# Substitutions in a minibinder against a PadR family transcriptional regulator

The site on this PadR family transcriptional regulator from Bacillota posed a mixed chemical problem. Its helices displayed tyrosines, each combining a nonpolar ring with a polar hydroxyl, while its strands presented backbone hydrogen-bonding groups among polar and aliphatic side chains. A 77-residue minibinder had to accommodate both surfaces. All structures and effects on binding were computed rather than measured, reflecting a structure prediction model's assessment of each interface.

Target sequence: MAKTSNYLFKLDLMILSLLKEKDQYAYELTKEIAEKSKGRIEPKNGTMYPIIYKLIENGYISSNTIIYHNKARVYYHLEPAGKEYLDKIIVEFDELVDCINSFIHKD

Starting binder sequence: SESKIRIKNPSRKQMIEIIEVYRETKEKELGQPLSKLQEMIMKRAYKAIKNKDDKAAKMYFEMFIDEVNADLAKADQ

Backbone model:
Amino acid sequence: MAKTSNYLFKLDLMILSLLKEKDQYAYELTKEIAEKSKGRIEPKNGTMYPIIYKLIENGYISSNTIIYHNKARVYYHLEPAGKEYLDKIIVEFDELVDCINSFIHKD
Amino acid sequence: SESKIRIKNPSRKQMIEIIEVYRETKEKELGQPLSKLQEMIMKRAYKAIKNKDDKAAKMYFEMFIDEVNADLAKADQ
């Protein structure tokens, strides 16, 4: 059972991108990450929460408890500062990928 | 009426009440006690509440709710 150490670095990008589409709770986030990565990234609970709480601490996302039909759900919401940060790190990531590709794919 | 109730910062009393409801809900609906991980998170939430560490209490409370809801969601699949 192999575990890529670098997926922790990218999970904040994935979480922010998913929350840009809609408010979500943790089970939805982990399920979407596993599905979109085709099973390559299956975050464990212990991996997700430190990242979520760092994003909350930085003001990039917030949490709310929603009570509806006797159910409680904790939803995470992308804040304006988080959207600005996401836009920035997407550009930085794309530039890095382009840079690396110029070395790998010399045509 | 059917309105959603949004609670950004639940009180210590609210956190305790919701934790206890969800522990009972898992036992009733799934016939299972809390997992070791869920029990550890619950104990950390109670400890943070007792110590009046509201940031840690909210964090562990939210983790606990998410953990039990994940089990409930899997049972519906």

In the starting model, a short binder strand paired with target Thr65 and Ile67, and the binder's third helix lay across target Tyr27, Tyr49, Tyr53 and Val74. Each step was made on, and compared with, the best design so far, termed the baseline.

## Step 1: I41F

Ile41, in the binder's second helix, had no consistent contact with the target. With phenylalanine there, the design scored far above the start and became the baseline. Phe41 rested against target Tyr49, and binder Glu67 gained a hydrogen bond to the same tyrosine. The larger aromatic side chain probably spanned a gap that isoleucine could not.

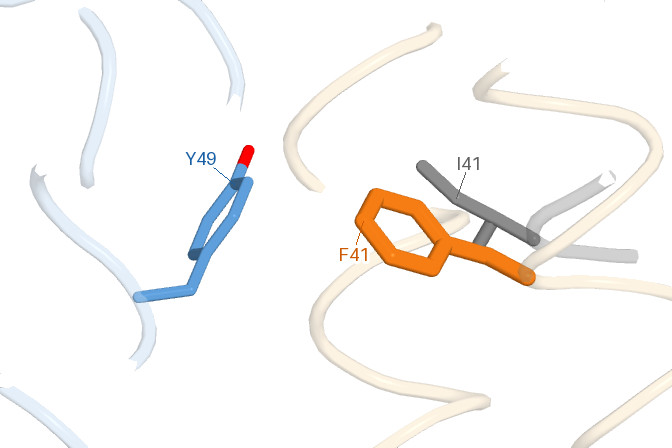
I41F beside target Tyr49, with the old side chain in gray, the new one in orange and the target residue in blue. Throughout, dashed lines are the polar contacts of just the one model drawn; the text goes by what most predictions agree on, which may be fewer bonds.

## Step 2: I7Q+E62I

Ile7, in the binder strand, paired through its backbone with target Thr65. Glu62, in the third helix, hydrogen-bonded to target Tyr53 and Ser63 and contacted Val74. The double substitution ranked far worse and was discarded. The model could not place this binder reliably, so no new contacts could be assigned. Isoleucine cannot reproduce the glutamate's hydrogen bonds, a plausible cost, but I7Q may also have contributed.

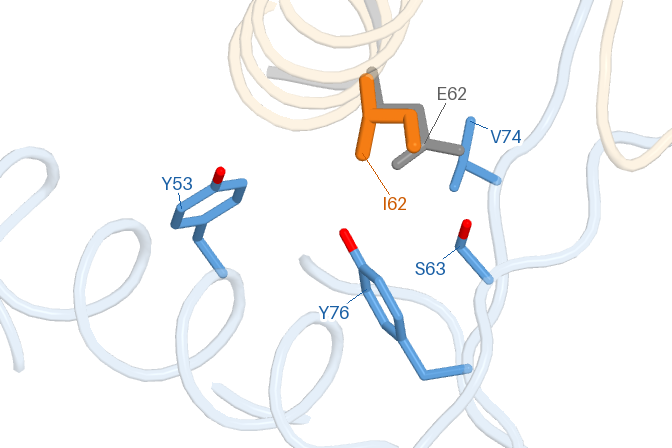
E62I with target Tyr53, Ser63, Val74 and Tyr76.

## Step 3: K58R+Q77N

Binder Lys58, in the third helix, only grazed target Ser63, and the terminal Gln77 hydrogen-bonded to target Tyr27. The variant was a far poorer predicted binder, and the baseline stood. Arg58 hydrogen-bonded to the backbone and side chain of Ser63, whereas the shorter Asn77 scarcely reached Tyr27. Contacts appeared elsewhere with target Ile67 and Asn70, while binder Arg6 left target Asn64. Losing the Tyr27 bond may have outweighed the gains, although the substitutions were not separated.

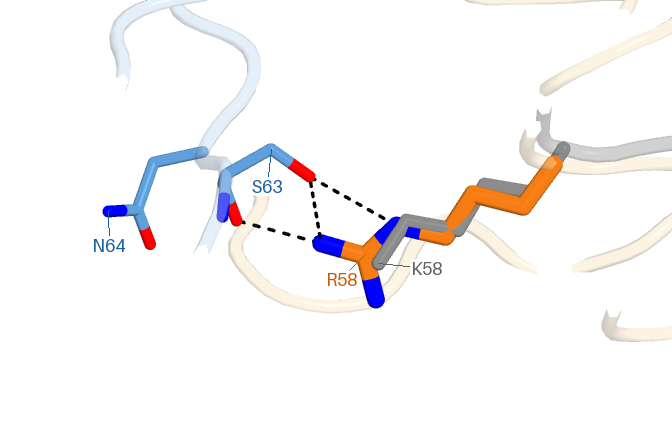
K58R with target Ser63 and Asn64.

## Step 4: I7R

Binder Ile7, the backbone partner of target Thr65, was next changed alone. The modelled interface deteriorated sharply, and isoleucine was retained. Arg7 kept the pairing and contacted target Ile67, but binder Ile5 lost its backbone bond to Ile67, and binder Lys4 parted from target Ile66 and Tyr68. New contacts from the binder's helices did not compensate. Branched, nonpolar isoleucine may have helped seat the strand, an interpretation also compatible with step 2.

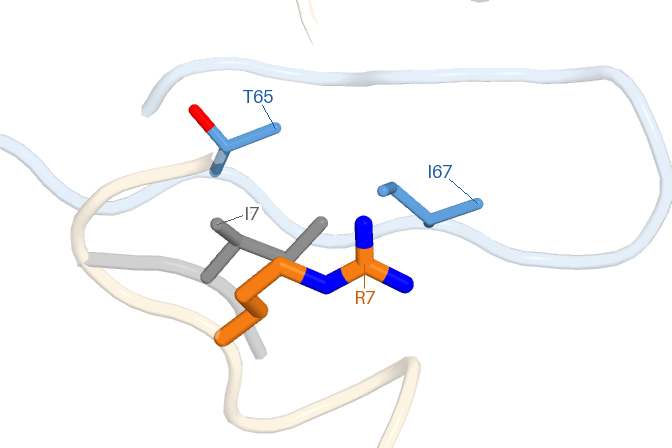
I7R with target Thr65 and Ile67.

## Step 5: L37V+N69A

Leu37, in the binder's second helix, had no persistent target contact, while Asn69, in the third, hydrogen-bonded to the backbone of target Ala72. The variant was predicted to bind better, and both substitutions entered the baseline. Val37 remained unengaged, and Ala69 lay against target Tyr25. In the binder's first helix, Ile18 met target Ile67, Val21 met target Asn70, and Thr25 hydrogen-bonded to the Asn70 backbone. A small, helix-favoring alanine may have allowed a closer fit, but a contribution from L37V could not be excluded.

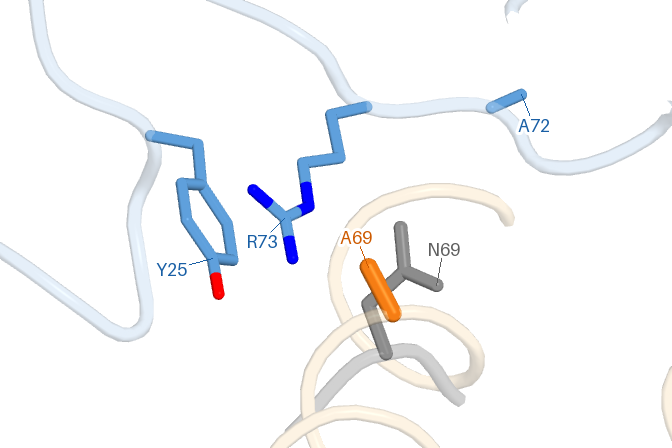
N69A with target Tyr25, Ala72 and Arg73.

## Step 6: R6E

Arg6, in the binder strand, lay against target Asn64 and Ile66. Reversing its charge left the ranking essentially unchanged, and the substitution was not adopted. Glu6 kept the Ile66 contact and hydrogen-bonded to Asn64, which also gained backbone bonds with binder Ile7 and Lys8, while binder Val21 left target Asn70. Charge appeared to matter little at this position.

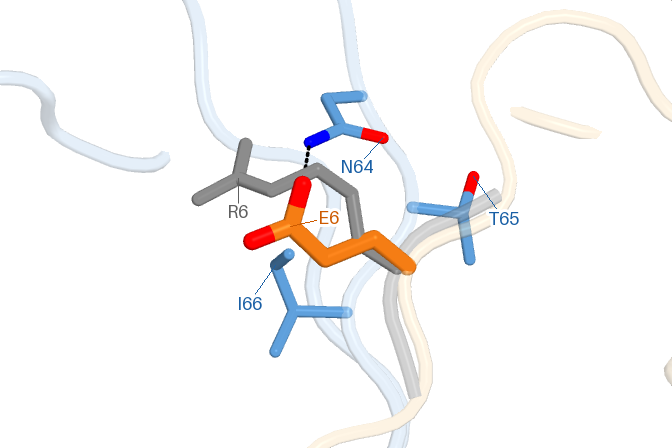
R6E with target Asn64, Thr65 and Ile66.

## Step 7: A70L

Ala70, in the binder's third helix, sat against target Tyr27. The leucine variant scored far below the baseline and was dropped. Leu70 still touched Tyr27, but binder Asp66 exchanged its contact with target Ala26 for one with Val74, and binder Val21 and Thr25 disengaged from target Asn70. The added bulk probably displaced a helix that was already closely seated.

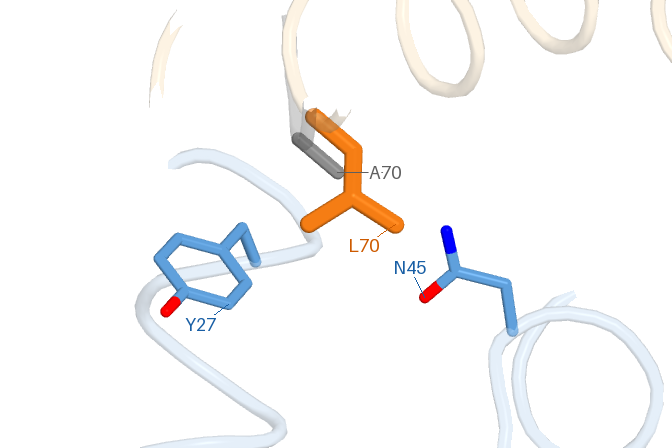
A70L with target Tyr27 and Asn45.

## Step 8: K74I

One helical turn further on, binder Lys74 also leaned on target Tyr27. With isoleucine, the design was predicted to bind much worse, so lysine stayed. Ile74 made only glancing contact with Tyr27, and binder Ala69 lost target Tyr25. Lysine's long, flexible methylene chain could presumably reach along the ring in a way that a shorter, branched side chain could not.

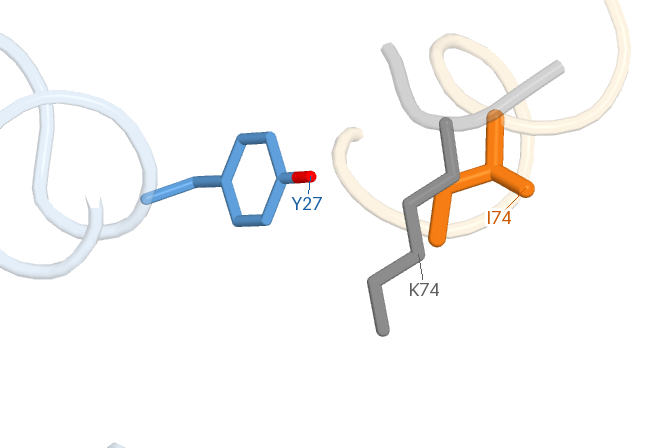
K74I with target Tyr27.

## Step 9: K8M

Lys8, in the loop after the binder strand, contacted target Asn64. The methionine variant scored about level with the baseline, which was kept. Met8 merely brushed target Ser63 and Asn64, suggesting that neither the lysine's charge nor its contact contributed much.

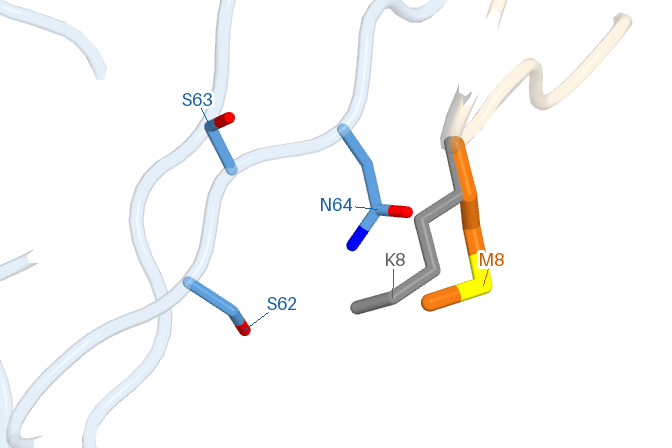
K8M with target Ser62, Ser63 and Asn64.

## Step 10: E67I

Glu67, in the binder's third helix, hydrogen-bonded to target Asn45 and Tyr49 and also rested against the latter. Isoleucine made the design a much poorer predicted binder and was rejected. Ile67 hardly reached either residue. Binder Asp66 gained a hydrogen bond to Tyr49, but binder Phe41 lost that ring and Ala69 lost target Tyr25. The glutamate's carboxylate may therefore have organized neighboring contacts in addition to making its own.

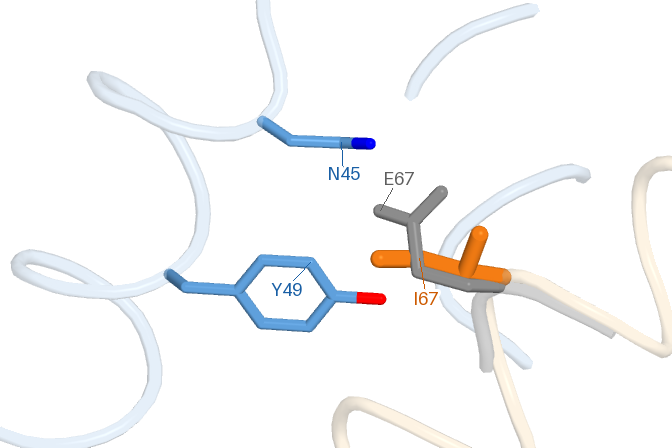
E67I with target Asn45 and Tyr49.

## Step 11: E2Y

Glu2, in the binder's N-terminal loop, touched target Tyr68 in the baseline. Predicted binding was about the same with tyrosine, and the substitution was not carried forward. Tyr2 contacted both target Tyr68 and His69. Extra aromatic contact probably counted for little at a potentially mobile chain end.

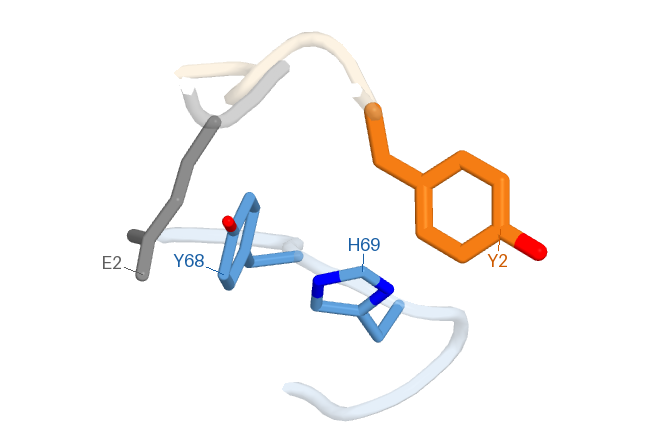
E2Y with target Tyr68 and His69, the old binder superimposed on the new pose.

## Step 12: A69G

Binder Ala69, introduced in step 5, met target Tyr25. On removal of its methyl group the design ranked far worse, and alanine remained. Gly69 made no lasting target contact. Glycine likely cost both the fit against the tyrosine and some helix stability, since its backbone is unusually flexible.

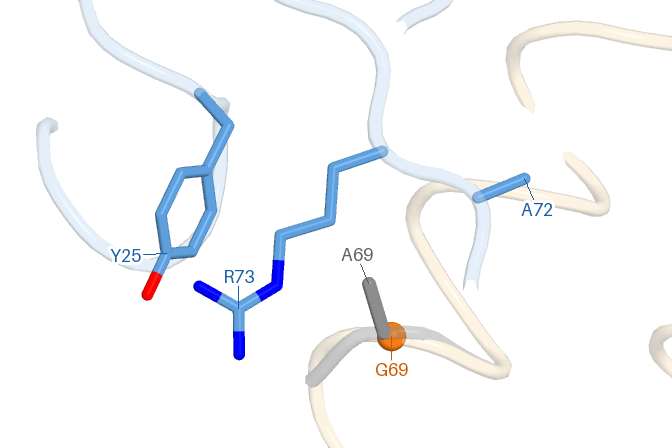
A69G with target Tyr25, Ala72 and Arg73.

## Step 13: I5L+I65F

Ile5, in the binder strand, paired with the backbone of target Ile67, and Ile65, in the third helix, nestled against target Ala72, Arg73 and Val74. The modelled interface deteriorated greatly, and neither substitution was kept. Leu5 preserved the pairing and added packing against Ile67, but Phe65 retained only Ala72. Binder Arg6 gained a hydrogen bond to target Tyr75, while contacts with target Asn64 and Lys71 were lost. A poor fit of the rigid ring was a plausible cause, although I65F was not tested alone.

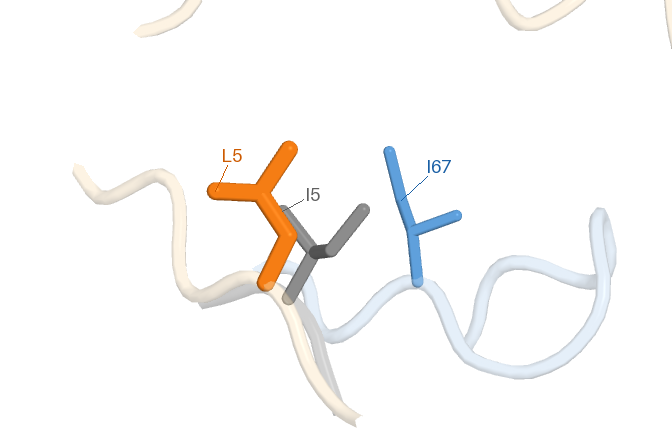
I5L with target Ile67.

## Step 14: K4P

Lys4, just before the binder strand, lay across target Ile66 and Tyr68. The proline variant ranked alongside the baseline and did not replace it. Pro4 kept only the Tyr68 contact, and binder Val21 left target Asn70. Proline lacks a backbone amide hydrogen, but may have been tolerated because this position lay outside the paired segment.

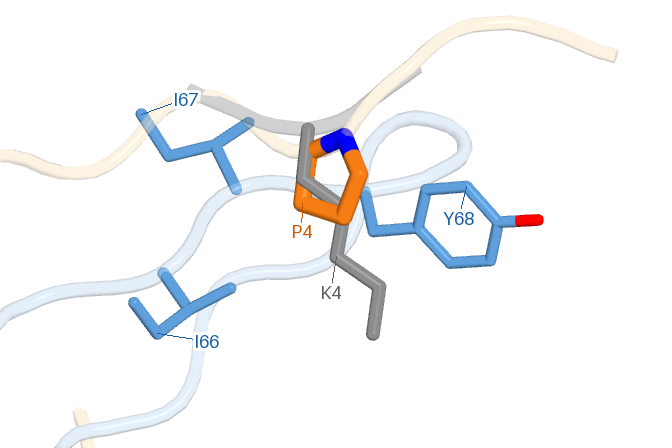
K4P with target Ile66, Ile67 and Tyr68.

## Step 15: K58R+D66H

In the binder's third helix, Lys58 made marginal contact with target Ser63, whereas Asp66 fitted against target Ala26 and Tyr49 and hydrogen-bonded to Tyr76. This variant scored far below the baseline and was set aside. Its placement was too uncertain for contacts to be read. Histidine may have been too bulky for the aspartate's niche, but K58R also accompanied a large decline in step 3, so the cause remained unresolved.

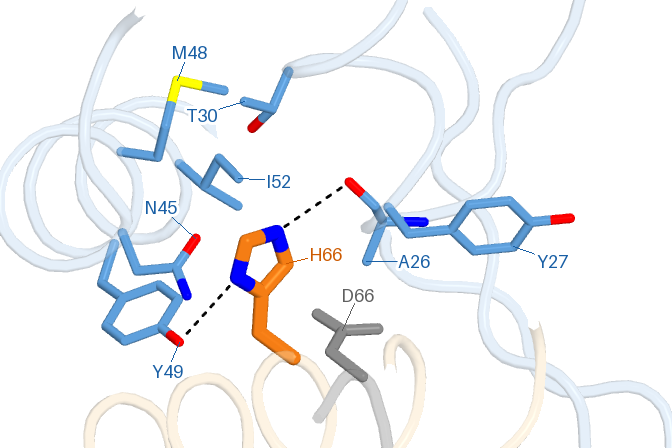
D66H with target Ala26, Tyr27, Thr30, Asn45, Met48, Tyr49 and Ile52.

## Step 16: L72F

Leu72, late in the binder's third helix, did not consistently touch the target. The modelled interface improved with phenylalanine, and this variant became the baseline. Phe72 lay against target Lys71, and binder Thr25 added close contact with target Asn70. The ring probably extended the interface by covering the aliphatic part of the lysine side chain.

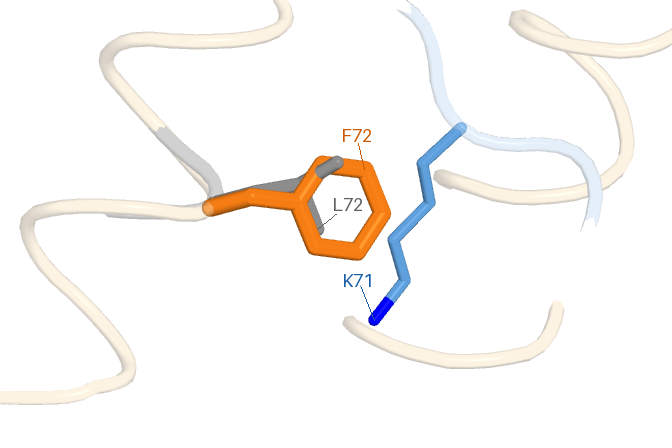
L72F with target Lys71.

## Final design: L37V+I41F+N69A+L72F

The best design overall carried the substitutions from steps 1, 5 and 16. It ranked far better than the start, and its interface was predicted with confidence.

Final binder sequence: SESKIRIKNPSRKQMIEIIEVYRETKEKELGQPLSKVQEMFMKRAYKAIKNKDDKAAKMYFEMFIDEVAADFAKADQ

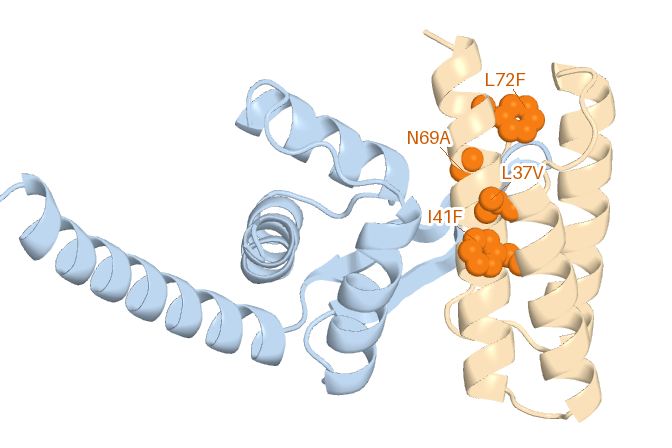
The final complex, with the target in pale blue, the binder in pale orange and side chains that differ from the start as orange spheres.

## What the predictions favored

The predictions favored a binder whose third helix closely matched the target's tyrosines. This meant alanine at binder positions 69 and 70, against target Tyr25 and Tyr27, a long lysine at 74 beside Tyr27, and a hydrogen-bonding glutamate at 67 for target Asn45 and Tyr49. Phenylalanines at binder positions 41 and 72 reached target Tyr49 and Lys71, respectively, and isoleucine at 7 appeared to support the strand pairing. Retaining binder Glu62, Asp66 and Gln77 for hydrogen bonds, and Ile65 for nonpolar contact, also seemed preferable, although that evidence came from paired substitutions.

The changes to avoid, according to the models, were added bulk at binder position 70, glycine at 69, isoleucine at 67 or 74, and long polar residues at 7. Positions 2, 4, 6 and 8 tolerated the substitutions tried without predicted benefit. Greater hydrophobicity was favored where it reached additional target surface while leaving the central contacts intact.